The target is the flagellar protein FliJ from Enterobacteriaceae.

Target sequence: MQSKRLVRFYDEHCSRTITQIADCENTLNVLNEKLQDICQQSSELQQQLILLWQDHVGATLTQKDLYLLRRKEALILSYYEELQLQAQETKLFIEESIETRNQLYKLRLHYGKKKNKWEWMSERDRKSRIRKDIHKDGQAAEECVTWINQ

Starting nanobody, numbered sequentially along the chain: QVQLQESGGGLVQAGGSLRLSCAASGRTSSIRIIGWFRQAPGKEREFVAAISLSIGLTKYVDSVKGRFTISRDNSKNTVYLEMNSLKPEDTAVYYCGALKRPRSLPPGPDEYDYWGQGTQVTVSS

The two are predicted to dock like this:
């Protein structure tokens, strides 16, 4: 009776922990995909920066031309900087999610061990009760036979 | 400088729904996270939900998962908290906060740079 309540308690907490682990894994999947996308976009911007200046190798440029090229370069660099900030944020969230998942794995093992302990105790109590009932039934049958033989 | 304005609060019966809005104005381009917190009388401010504006990741406190949804307007200036299946325990003043530089997930209330004035949500039994 007490053992069955404890089994239910630990089973419920174990199940909740399993759900929380799945949430962490979904979060990690989203974050890893975002980090890959950020890396791809960063690489594309680096290539744009290289091509910006390569397209003008050997060309005669006016002061106006140089001003416009430097302005475009500044814009590309600002987008690149934003992507680096996003990468830092994403990496932070990955690290936090991994640590949370590790803590949840430990908690799941703890609740699982407690559930198994109380399941074993509950089964022992049930078997003990059944053995006592078999003994009582055998005693009643012996009393019945004695009564009949009188 | 960023100003936040909550709206959408009110009185609703248990099981009902409300949609809160957090409108951001000013220099909003530096904001990375908008979060919702709530504070019942005599209690400390409790995390409810947060969204990363740059990544799109959402986080919720366990007690509201499946009932509340945080989302963002396409303009990125308004964040919503859609609250369904409301319970009397959800009664509180709801605040939105904005954060420029996250250091944890979800960020704690001490990390937030700006706060709105709050909107009252009351759920009657």
């Amino acid at each position: 009776m007490q053992s069955k309540r404890l089994v239910r308690f630990y089973d419920e907490h174990c199940s909740r922990t399993i759900t929380q682990i799945a949430d962490c894994e979904n979060t990690l999947n989203v974050l890893n995909e975002k980090l890959q996308d950020i890396c791809q976009q960063s690489s594309e911007l680096q290539q744009q920066l290289i091509l910006l200046w390569q397209d003008h190798v050997g060309a005669t440029l006016t002061q106006k031309d140089l001003y416009l090229l430097r302005r475009k370069e500044a814009l590309i660099l600002s987008y690149y900087e934003e992507l680096q900030l996003q990468a830092q944020e994403t990496k932070l969230f990955i690290e936090e999610s991994i640590e949370t998942r590790n803590q949840l794995y430990k908690l799941r093992l703890h609740y699982g061990k407690k559930k198994n302990k109380w399941e074993w105790m509950s089964e022992r109590d049930r078997k003990s009760r059944i053995r006592k009932d078999i003994h009582k039934d055998g005693q009643a049958a012996e009393e019945c036979v004695t009564w009949i033989n009188q | 400088q960023v100003q936040l304005q909550e709206s959408g609060g009110g009185l609703v019966q248990a099981g009902g729904s409300l949609r809160l809005s957090c409108a951001a104005s000013g220099r909003t381009s530096s904001i990375r996270i908008i979060g919702w917190f709530r504070q019942a009388p005599g209690k400390e401010r409790e995390f409810v939900a947060a969204i990363s504006l740059s990544i799109g990741l959402t986080k919720y406190v366990d007690s509201v998962k499946g009932r509340f949804t945080i989302s963002r307007d396409n303009s990125k200036n308004t964040v919503y908290l859609e609250m369904n299946s409301l319970k009397p325990e959800d009664t509180a003043v709801y605040y939105c906060g904005a954060l420029k530089r996250p250091r944890s997930l979800p960020p704690g209330p001490d990390e937030y740079d700006y706060w709105g004035q709050g909107t009252q949500v009351t759920v009657s039994s």

All structures and outcomes here are computed predictions and may not reflect real binding.

Round 1 combines R32P, I33R, I55V and R103F. Binding is expected to fall sharply relative to the parent, the best design so far. In the parent, binder Arg32 forms a salt bridge with target Glu82, and binder Ile55 rests against target Glu89, Thr90 and Phe93, while Ile33 and Arg103 only graze the surface. The variant cannot be placed reliably, and no single mutation can be blamed.

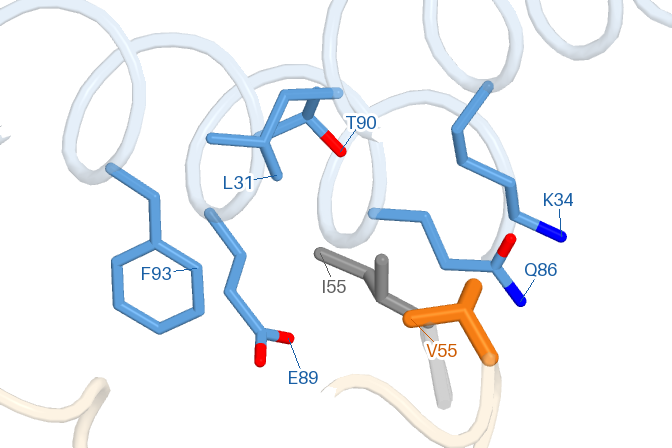
I55V on the parent's pose near target Glu89, Thr90 and Phe93, with the old side chain gray, the new one orange and target residues blue. Throughout, dashed lines are the polar contacts of just the one model drawn; the text goes by what most predictions agree on, which may be fewer bonds.

Round 2 tests I55V alone. The predicted direction of binding is steeply downward. Valine keeps isoleucine's branching but is a methylene shorter, and the complex loses any dependable pose. This CDR2 position probably needs the extra reach to meet target Glu89, Thr90 and Phe93.

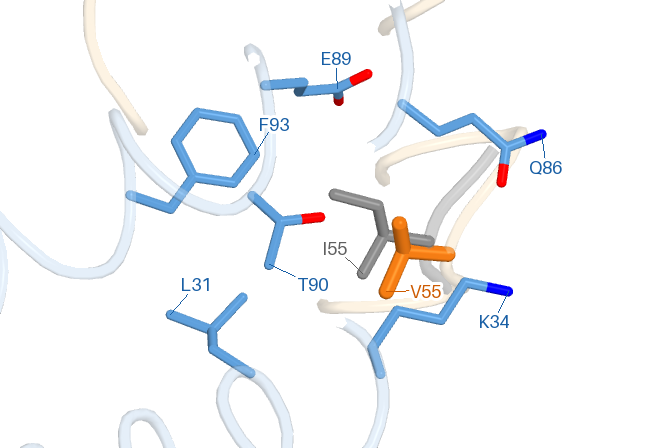
I55V laid onto the parent's pose, beside target Gln86, Thr90 and Phe93.

Round 3 pairs R32K with L105Y. The variant is predicted to be far less able to bind. Lysine keeps the charge that pairs with target Glu82 but has less reach, and tyrosine adds bulk where CDR3 Leu105 meets target Phe93 and Glu96. With no trustworthy pose, either could be responsible.

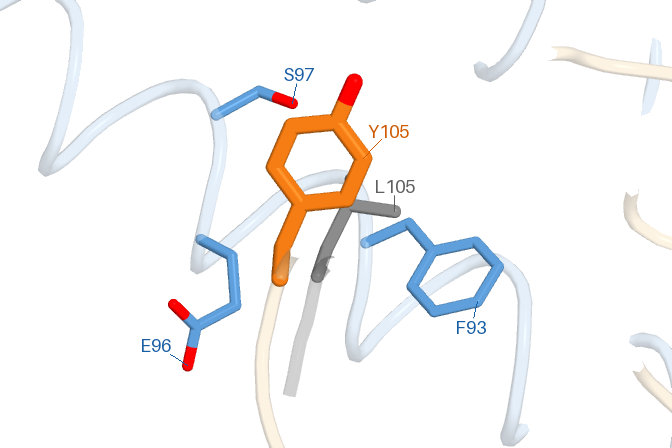
L105Y laid onto the parent's pose, near target Phe93, Glu96 and Ser97.

Round 4 introduces L99N, R103K, L105M and G108P, all in CDR3. This variant is modelled to engage the target more strongly than the parent. Met105 keeps leucine's contact with target Phe93 and makes a backbone hydrogen bond to Glu96, perhaps helped by its flexible side chain. Lys103 only brushes target Leu92, and positions 99 and 108 make no lasting contact before or after. The gain comes despite losing the Arg32 salt bridge and Ile55's contact with target Glu89. Credit belongs to the set, and all four carry forward.

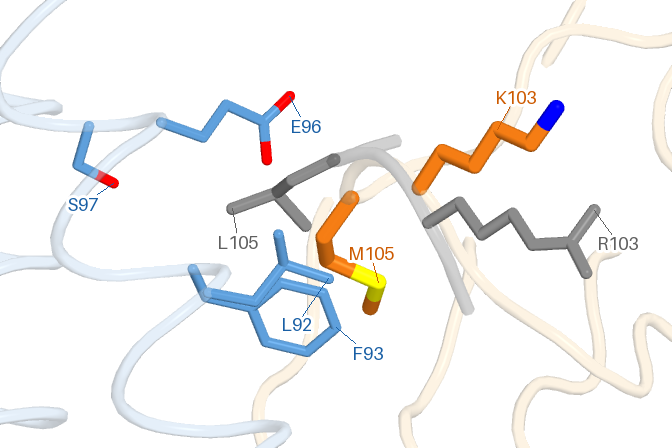
L105M and R103K near target Leu92, Phe93 and Glu96.

Round 5 makes I55V, L57K, P102W and M105V, giving a much weaker predicted binder. All four parent residues touch target Phe93, and the variant has no credible pose. Shortening two of them, charging one and enlarging another plausibly spoils the nonpolar fit around that ring, though I55V is already damaging alone in the starting design.

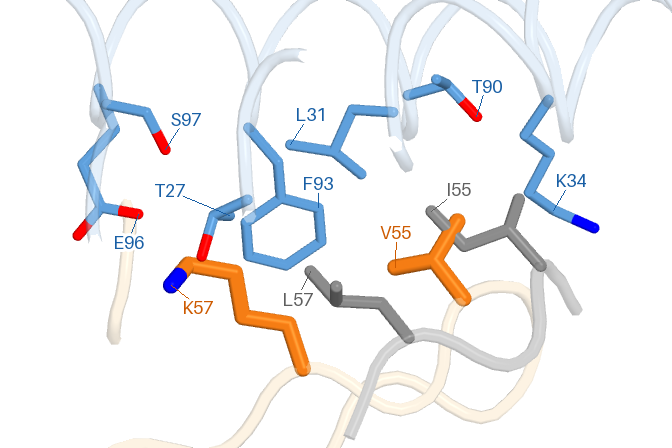
I55V and L57K near target Thr27, Leu31, Lys34 and Phe93.

Round 6 tries S104R. Binding is expected to increase over the parent. Binder Ser104 only skims target Phe93 and Glu96, whereas arginine lies against Glu96. Its length and positive charge likely suit this acidic spot, although no salt bridge is seen. S104R joins the parent.

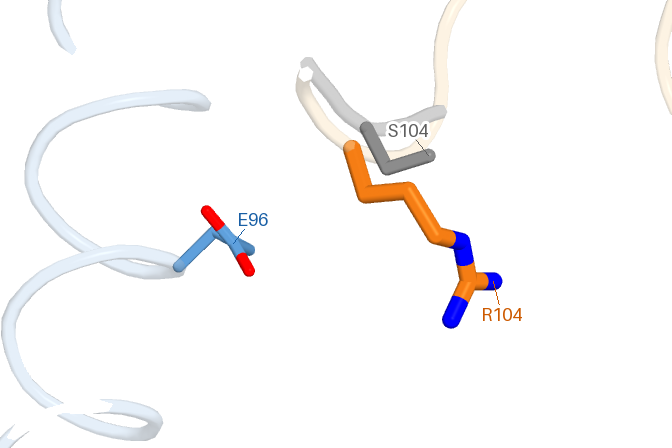
S104R beside target Glu96.

Round 7 combines I55P, L57R, P102A and R104L. Predicted binding moves sharply downward, and no reliable pose emerges. The parent's Ile55, Leu57 and Pro102 all contact target Phe93, and Arg104 meets Glu96. The mutations disturb both the hydrophobic cluster and the charge match, so their effects cannot be separated.

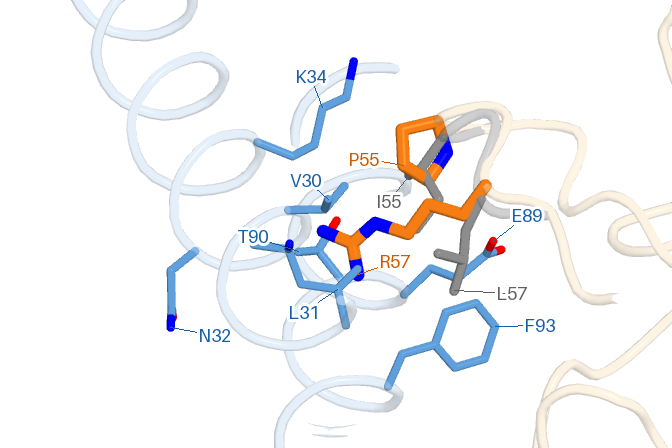
I55P and L57R laid onto the parent's pose, near target Val30, Leu31, Lys34 and Phe93.

Round 8 applies I55V to the current parent. It is predicted to leave the binder far less able to bind. Ile55 spans target Lys34, Gln86 and Phe93, but valine reaches only Phe93. Elsewhere, binder Arg32 regains its salt bridge, and Ile33 and Ser52 meet Phe93, while Pro102 leaves that ring and Lys59 loses its hydrogen bond to target Thr27. The new contacts apparently cannot replace isoleucine's span.

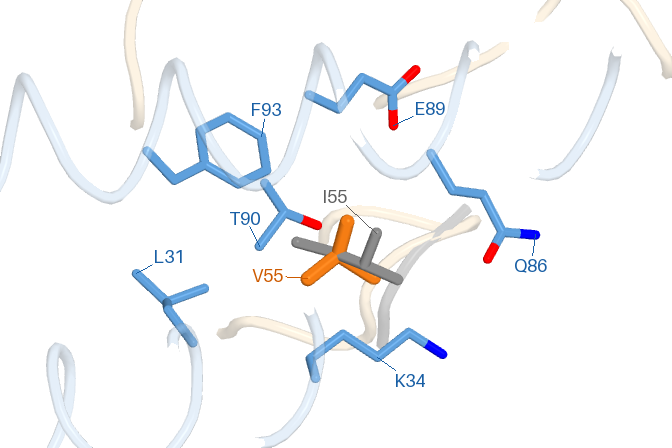
I55V among target Lys34, Gln86 and Phe93.

Round 9 pairs K103Y with R104N. The variant is modelled to engage the target much less strongly, with no dependable pose. Binder Lys103 only grazes target Leu92 and Glu96, while Arg104 lies against Glu96. Removing both positive charges beside that glutamate may explain the drop.

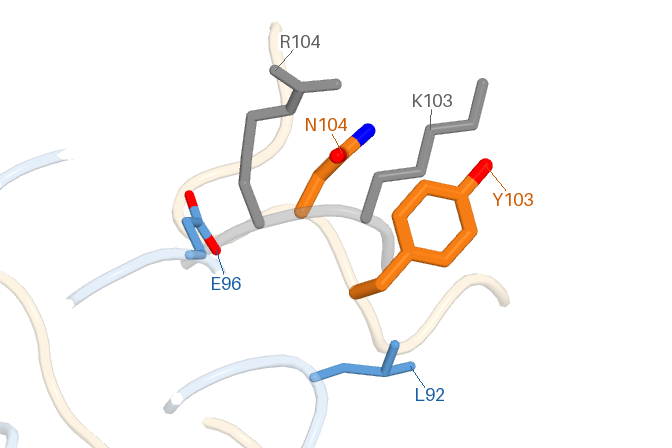
K103Y and R104N near target Leu92 and Glu96.

Round 10 makes R32S, S52V, S54Y and R104Q, yielding a far weaker predicted binder that cannot be placed with certainty. The parent's Ser52 and Ser54 both hydrogen-bond to target Glu89. Valine has no side-chain donor, and tyrosine puts its hydroxyl much farther out. Losing two arginines opposite an acidic surface may add to the cost.

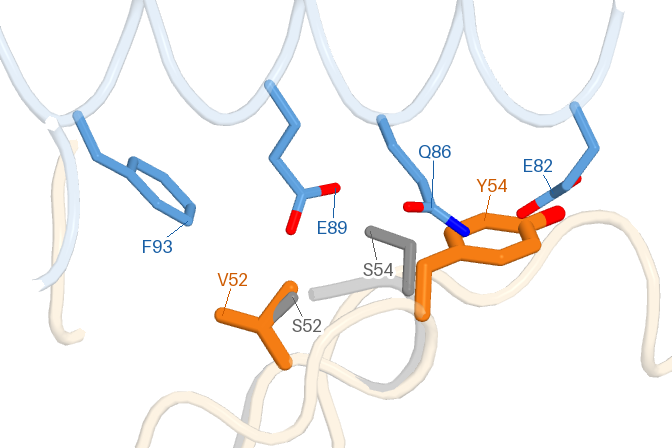
S54Y and S52V laid onto the parent's pose, near target Glu82, Gln86 and Glu89.

Round 11 tests S52N with S54D. Binding is expected to decrease greatly, and the pose is unresolved. Both replacements are polar, but asparagine is larger than the serine that bonds to target Glu89, and aspartate brings a negative charge toward that glutamate. Crowding and repulsion are both plausible.

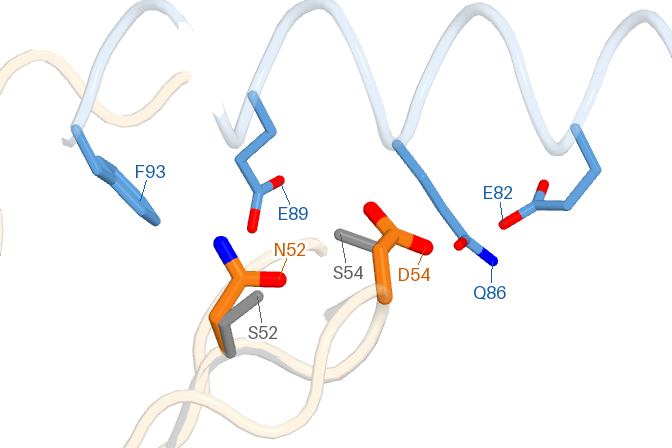
S54D and S52N laid onto the parent's pose, near target Glu82, Gln86 and Glu89.

Round 12 combines R32K, S52D, I55L and K103V. The predicted trend is strongly downward, with no reliable pose. Aspartate replaces a hydrogen-bond donor to target Glu89 with a like charge, and leucine shifts the branch point of the side chain that meets target Lys34, Gln86 and Phe93. These seem likelier causes than the changes at binder positions 32 and 103, which touch only lightly.

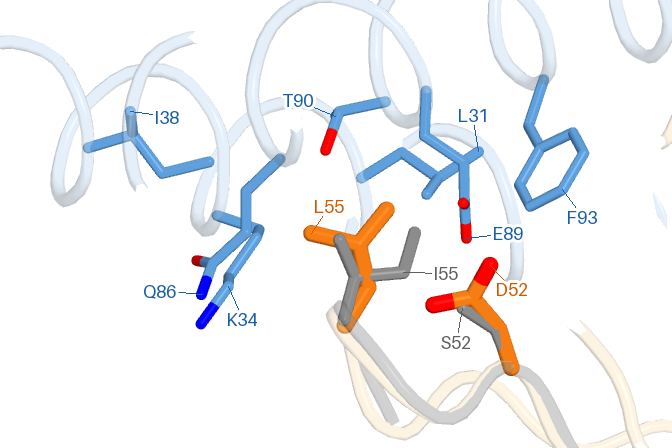
I55L and S52D laid onto the parent's pose, near target Lys34, Glu89 and Phe93.

Round 13 introduces L57F, K59Y, P102R and K103Y. The binder is predicted to be much less able to bind. In the parent, Leu57 and Pro102 flank target Phe93, and Lys59 hydrogen-bonds to target Thr27. Three new aromatic rings and an arginine may be too much bulk, but without a credible pose none can be singled out.

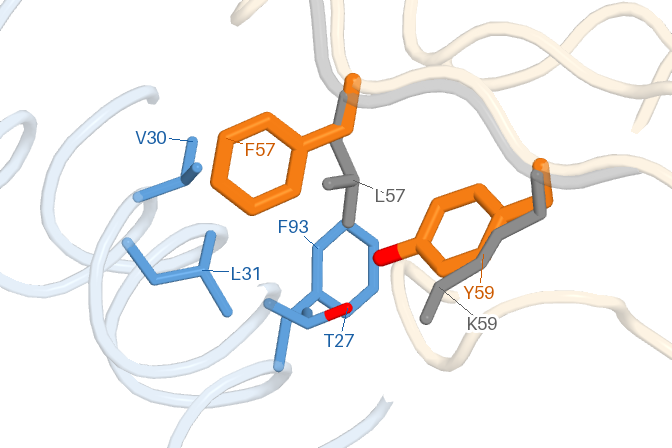
L57F and K59Y laid onto the parent's pose, near target Thr27, Val30, Leu31 and Phe93.

Round 14 pairs S54H with L57F. The variant is modelled to engage the target more strongly, in a shifted pose. Where Leu57 touched target Thr27 and Phe93, phenylalanine contacts Val30, Leu31, Lys34 and Phe93, a largely nonpolar patch that seems suited to a broad ring. His54 gives up serine's hydrogen bonds and rests against target Glu82 and Gln86. Binder Arg32 recovers its salt bridge to Glu82 and settles against Leu85 and Glu89.

The binder's Lys59 leaves target Thr27, and its framework loses both an attraction (Lys65) and a repulsion (Asp62) with target Asp23. Neither mutation is isolated, but L57F is evidently compatible with a predicted gain, despite its part in round 13. Both carry forward.

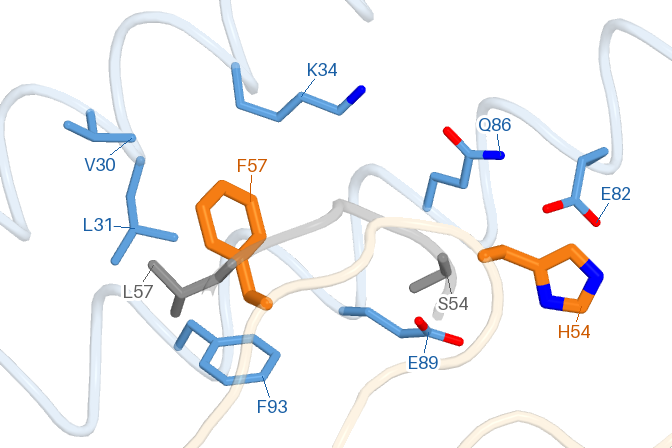
L57F and S54H near target Val30, Leu31, Lys34, Glu82, Gln86 and Phe93.

Round 15 tries E111D, giving a predicted binder comparable to the parent. Neither acidic residue makes sustained contact with the target from this CDR3 position, which probably explains the indifference. The parent keeps Glu111.

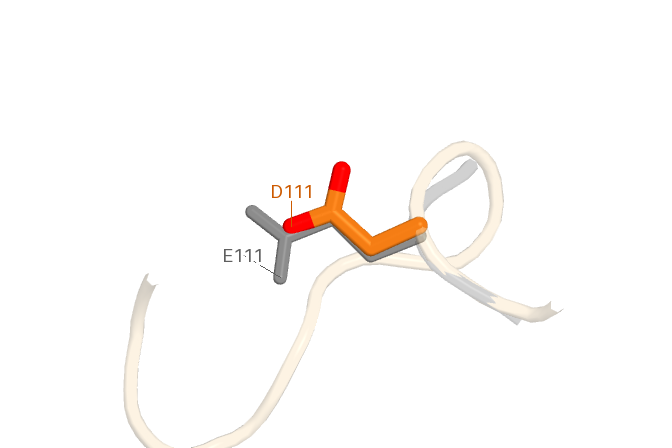
E111D, with no target residue close enough to be drawn.

Round 16 makes K59R and P106N. Binding is expected to decrease. In the parent's shifted pose, Lys59 touches target Phe93 and forms a salt bridge with Glu96. Arginine holds neither contact despite its matching charge, while position 106 grazes Glu96 either way. Binder His54 gains hydrogen bonds, but Arg32, Ser52 and Ile55 each lose some packing, and Asp62 again approaches target Asp23. Losing the lysine's contacts is the likelier cause.

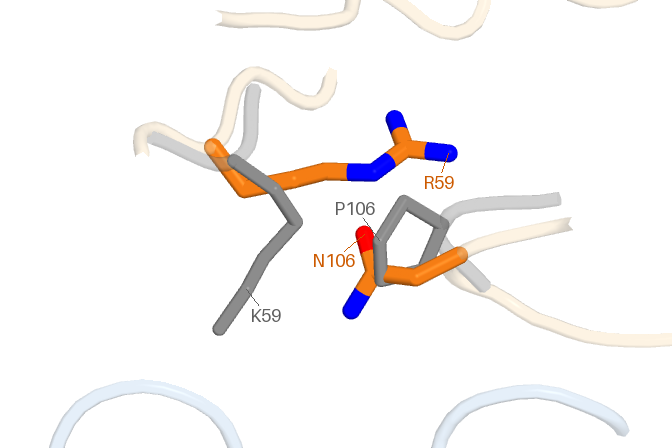
K59R and P106N, with the parent laid onto the new pose and no target residue close enough to be drawn.

Round 17 combines F57I, K59E, M105L and P106Y. Predicted binding heads far downward, and the variant has no dependable pose. Isoleucine removes the ring from the target's Val30 and Leu31 patch, glutamate reverses the charge facing target Glu96, and leucine reshapes the contact with target Leu92 and Phe93. Any of these could contribute, as could the bulkier Tyr106.

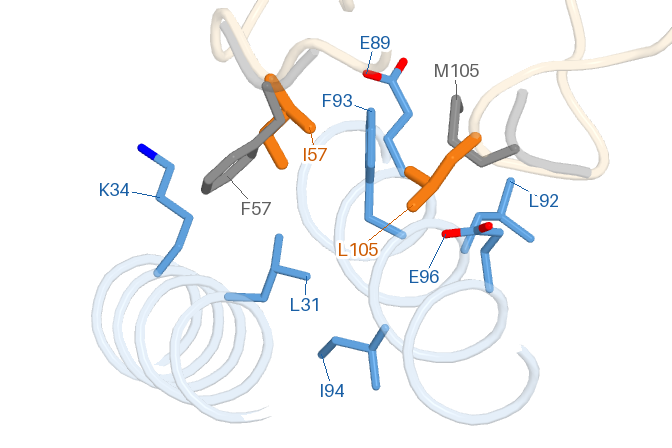
F57I and M105L laid onto the parent's pose, near target Leu31, Lys34, Leu92 and Phe93.

Round 18 tests H54L. The binder is predicted to be far less able to bind. Histidine lies against target Glu82 and Gln86, whereas leucine turns to Leu85 and Glu89. Binder Arg32 loses its Glu82 salt bridge and its Leu85 contact, and Ile55 loses target Lys34. Leucine seems to intrude on the arginine's site, while a polar residue such as histidine fits beside it.

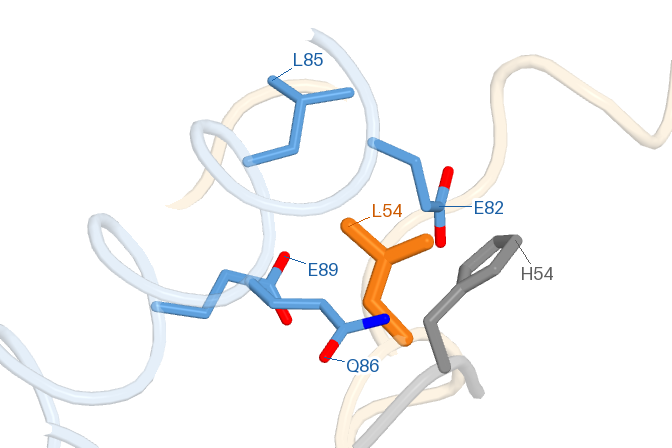
H54L among target Glu82, Leu85, Gln86 and Glu89.

The best design overall comes from round 14 and carries S54H, L57F, L99N, R103K, S104R, L105M and G108P. It has a confidently modelled interface and is predicted to bind far better than the start.

Final sequence: QVQLQESGGGLVQAGGSLRLSCAASGRTSSIRIIGWFRQAPGKEREFVAAISLHIGFTKYVDSVKGRFTISRDNSKNTVYLEMNSLKPEDTAVYYCGANKRPKRMPPPPDEYDYWGQGTQVTVSS

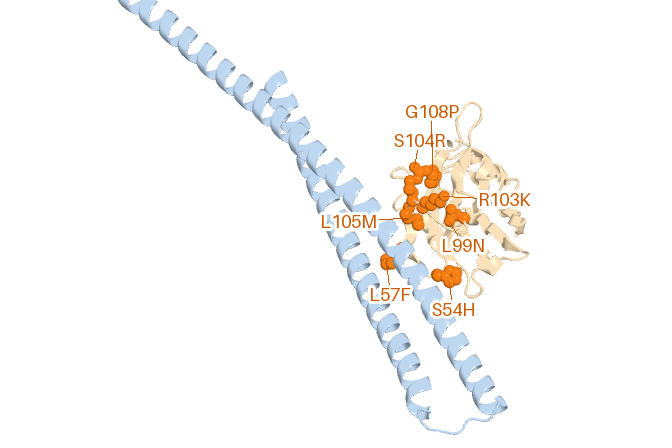
The final complex, with the target pale blue, the binder pale orange and side chains that differ from the start as orange spheres.

The predictions favor a binder that surrounds Phe93 on the target's helical surface with nonpolar side chains and meets the nearby glutamates with polar or positive ones. CDR2 carries most of the interface. Binder position 55 prefers isoleucine, reaching target Lys34, Gln86, Glu89, Thr90 and Phe93, and phenylalanine at 57 extends the cover to Val30 and Leu31. From CDR3, Met105 meets target Leu92 and Phe93, and Pro102 meets Leu92.

Around this core, binder Arg32 forms salt bridges with target Glu82 and Glu89, the small Ser52 hydrogen-bonds to Glu89, His54 lies against Glu82 and Gln86, and Lys59 pairs with Glu96. Arginine is favored over serine at 104, although it holds no clear contact in the final pose.

The clearest things to avoid are valine at 55 and leucine at 54, each very costly alone in the predictions. Acidic residues at 52, 54 or 59 and arginine at 59 also look unfavorable, though they are tested only alongside other mutations. At this interface, even a conservative swap needs checking for length and shape.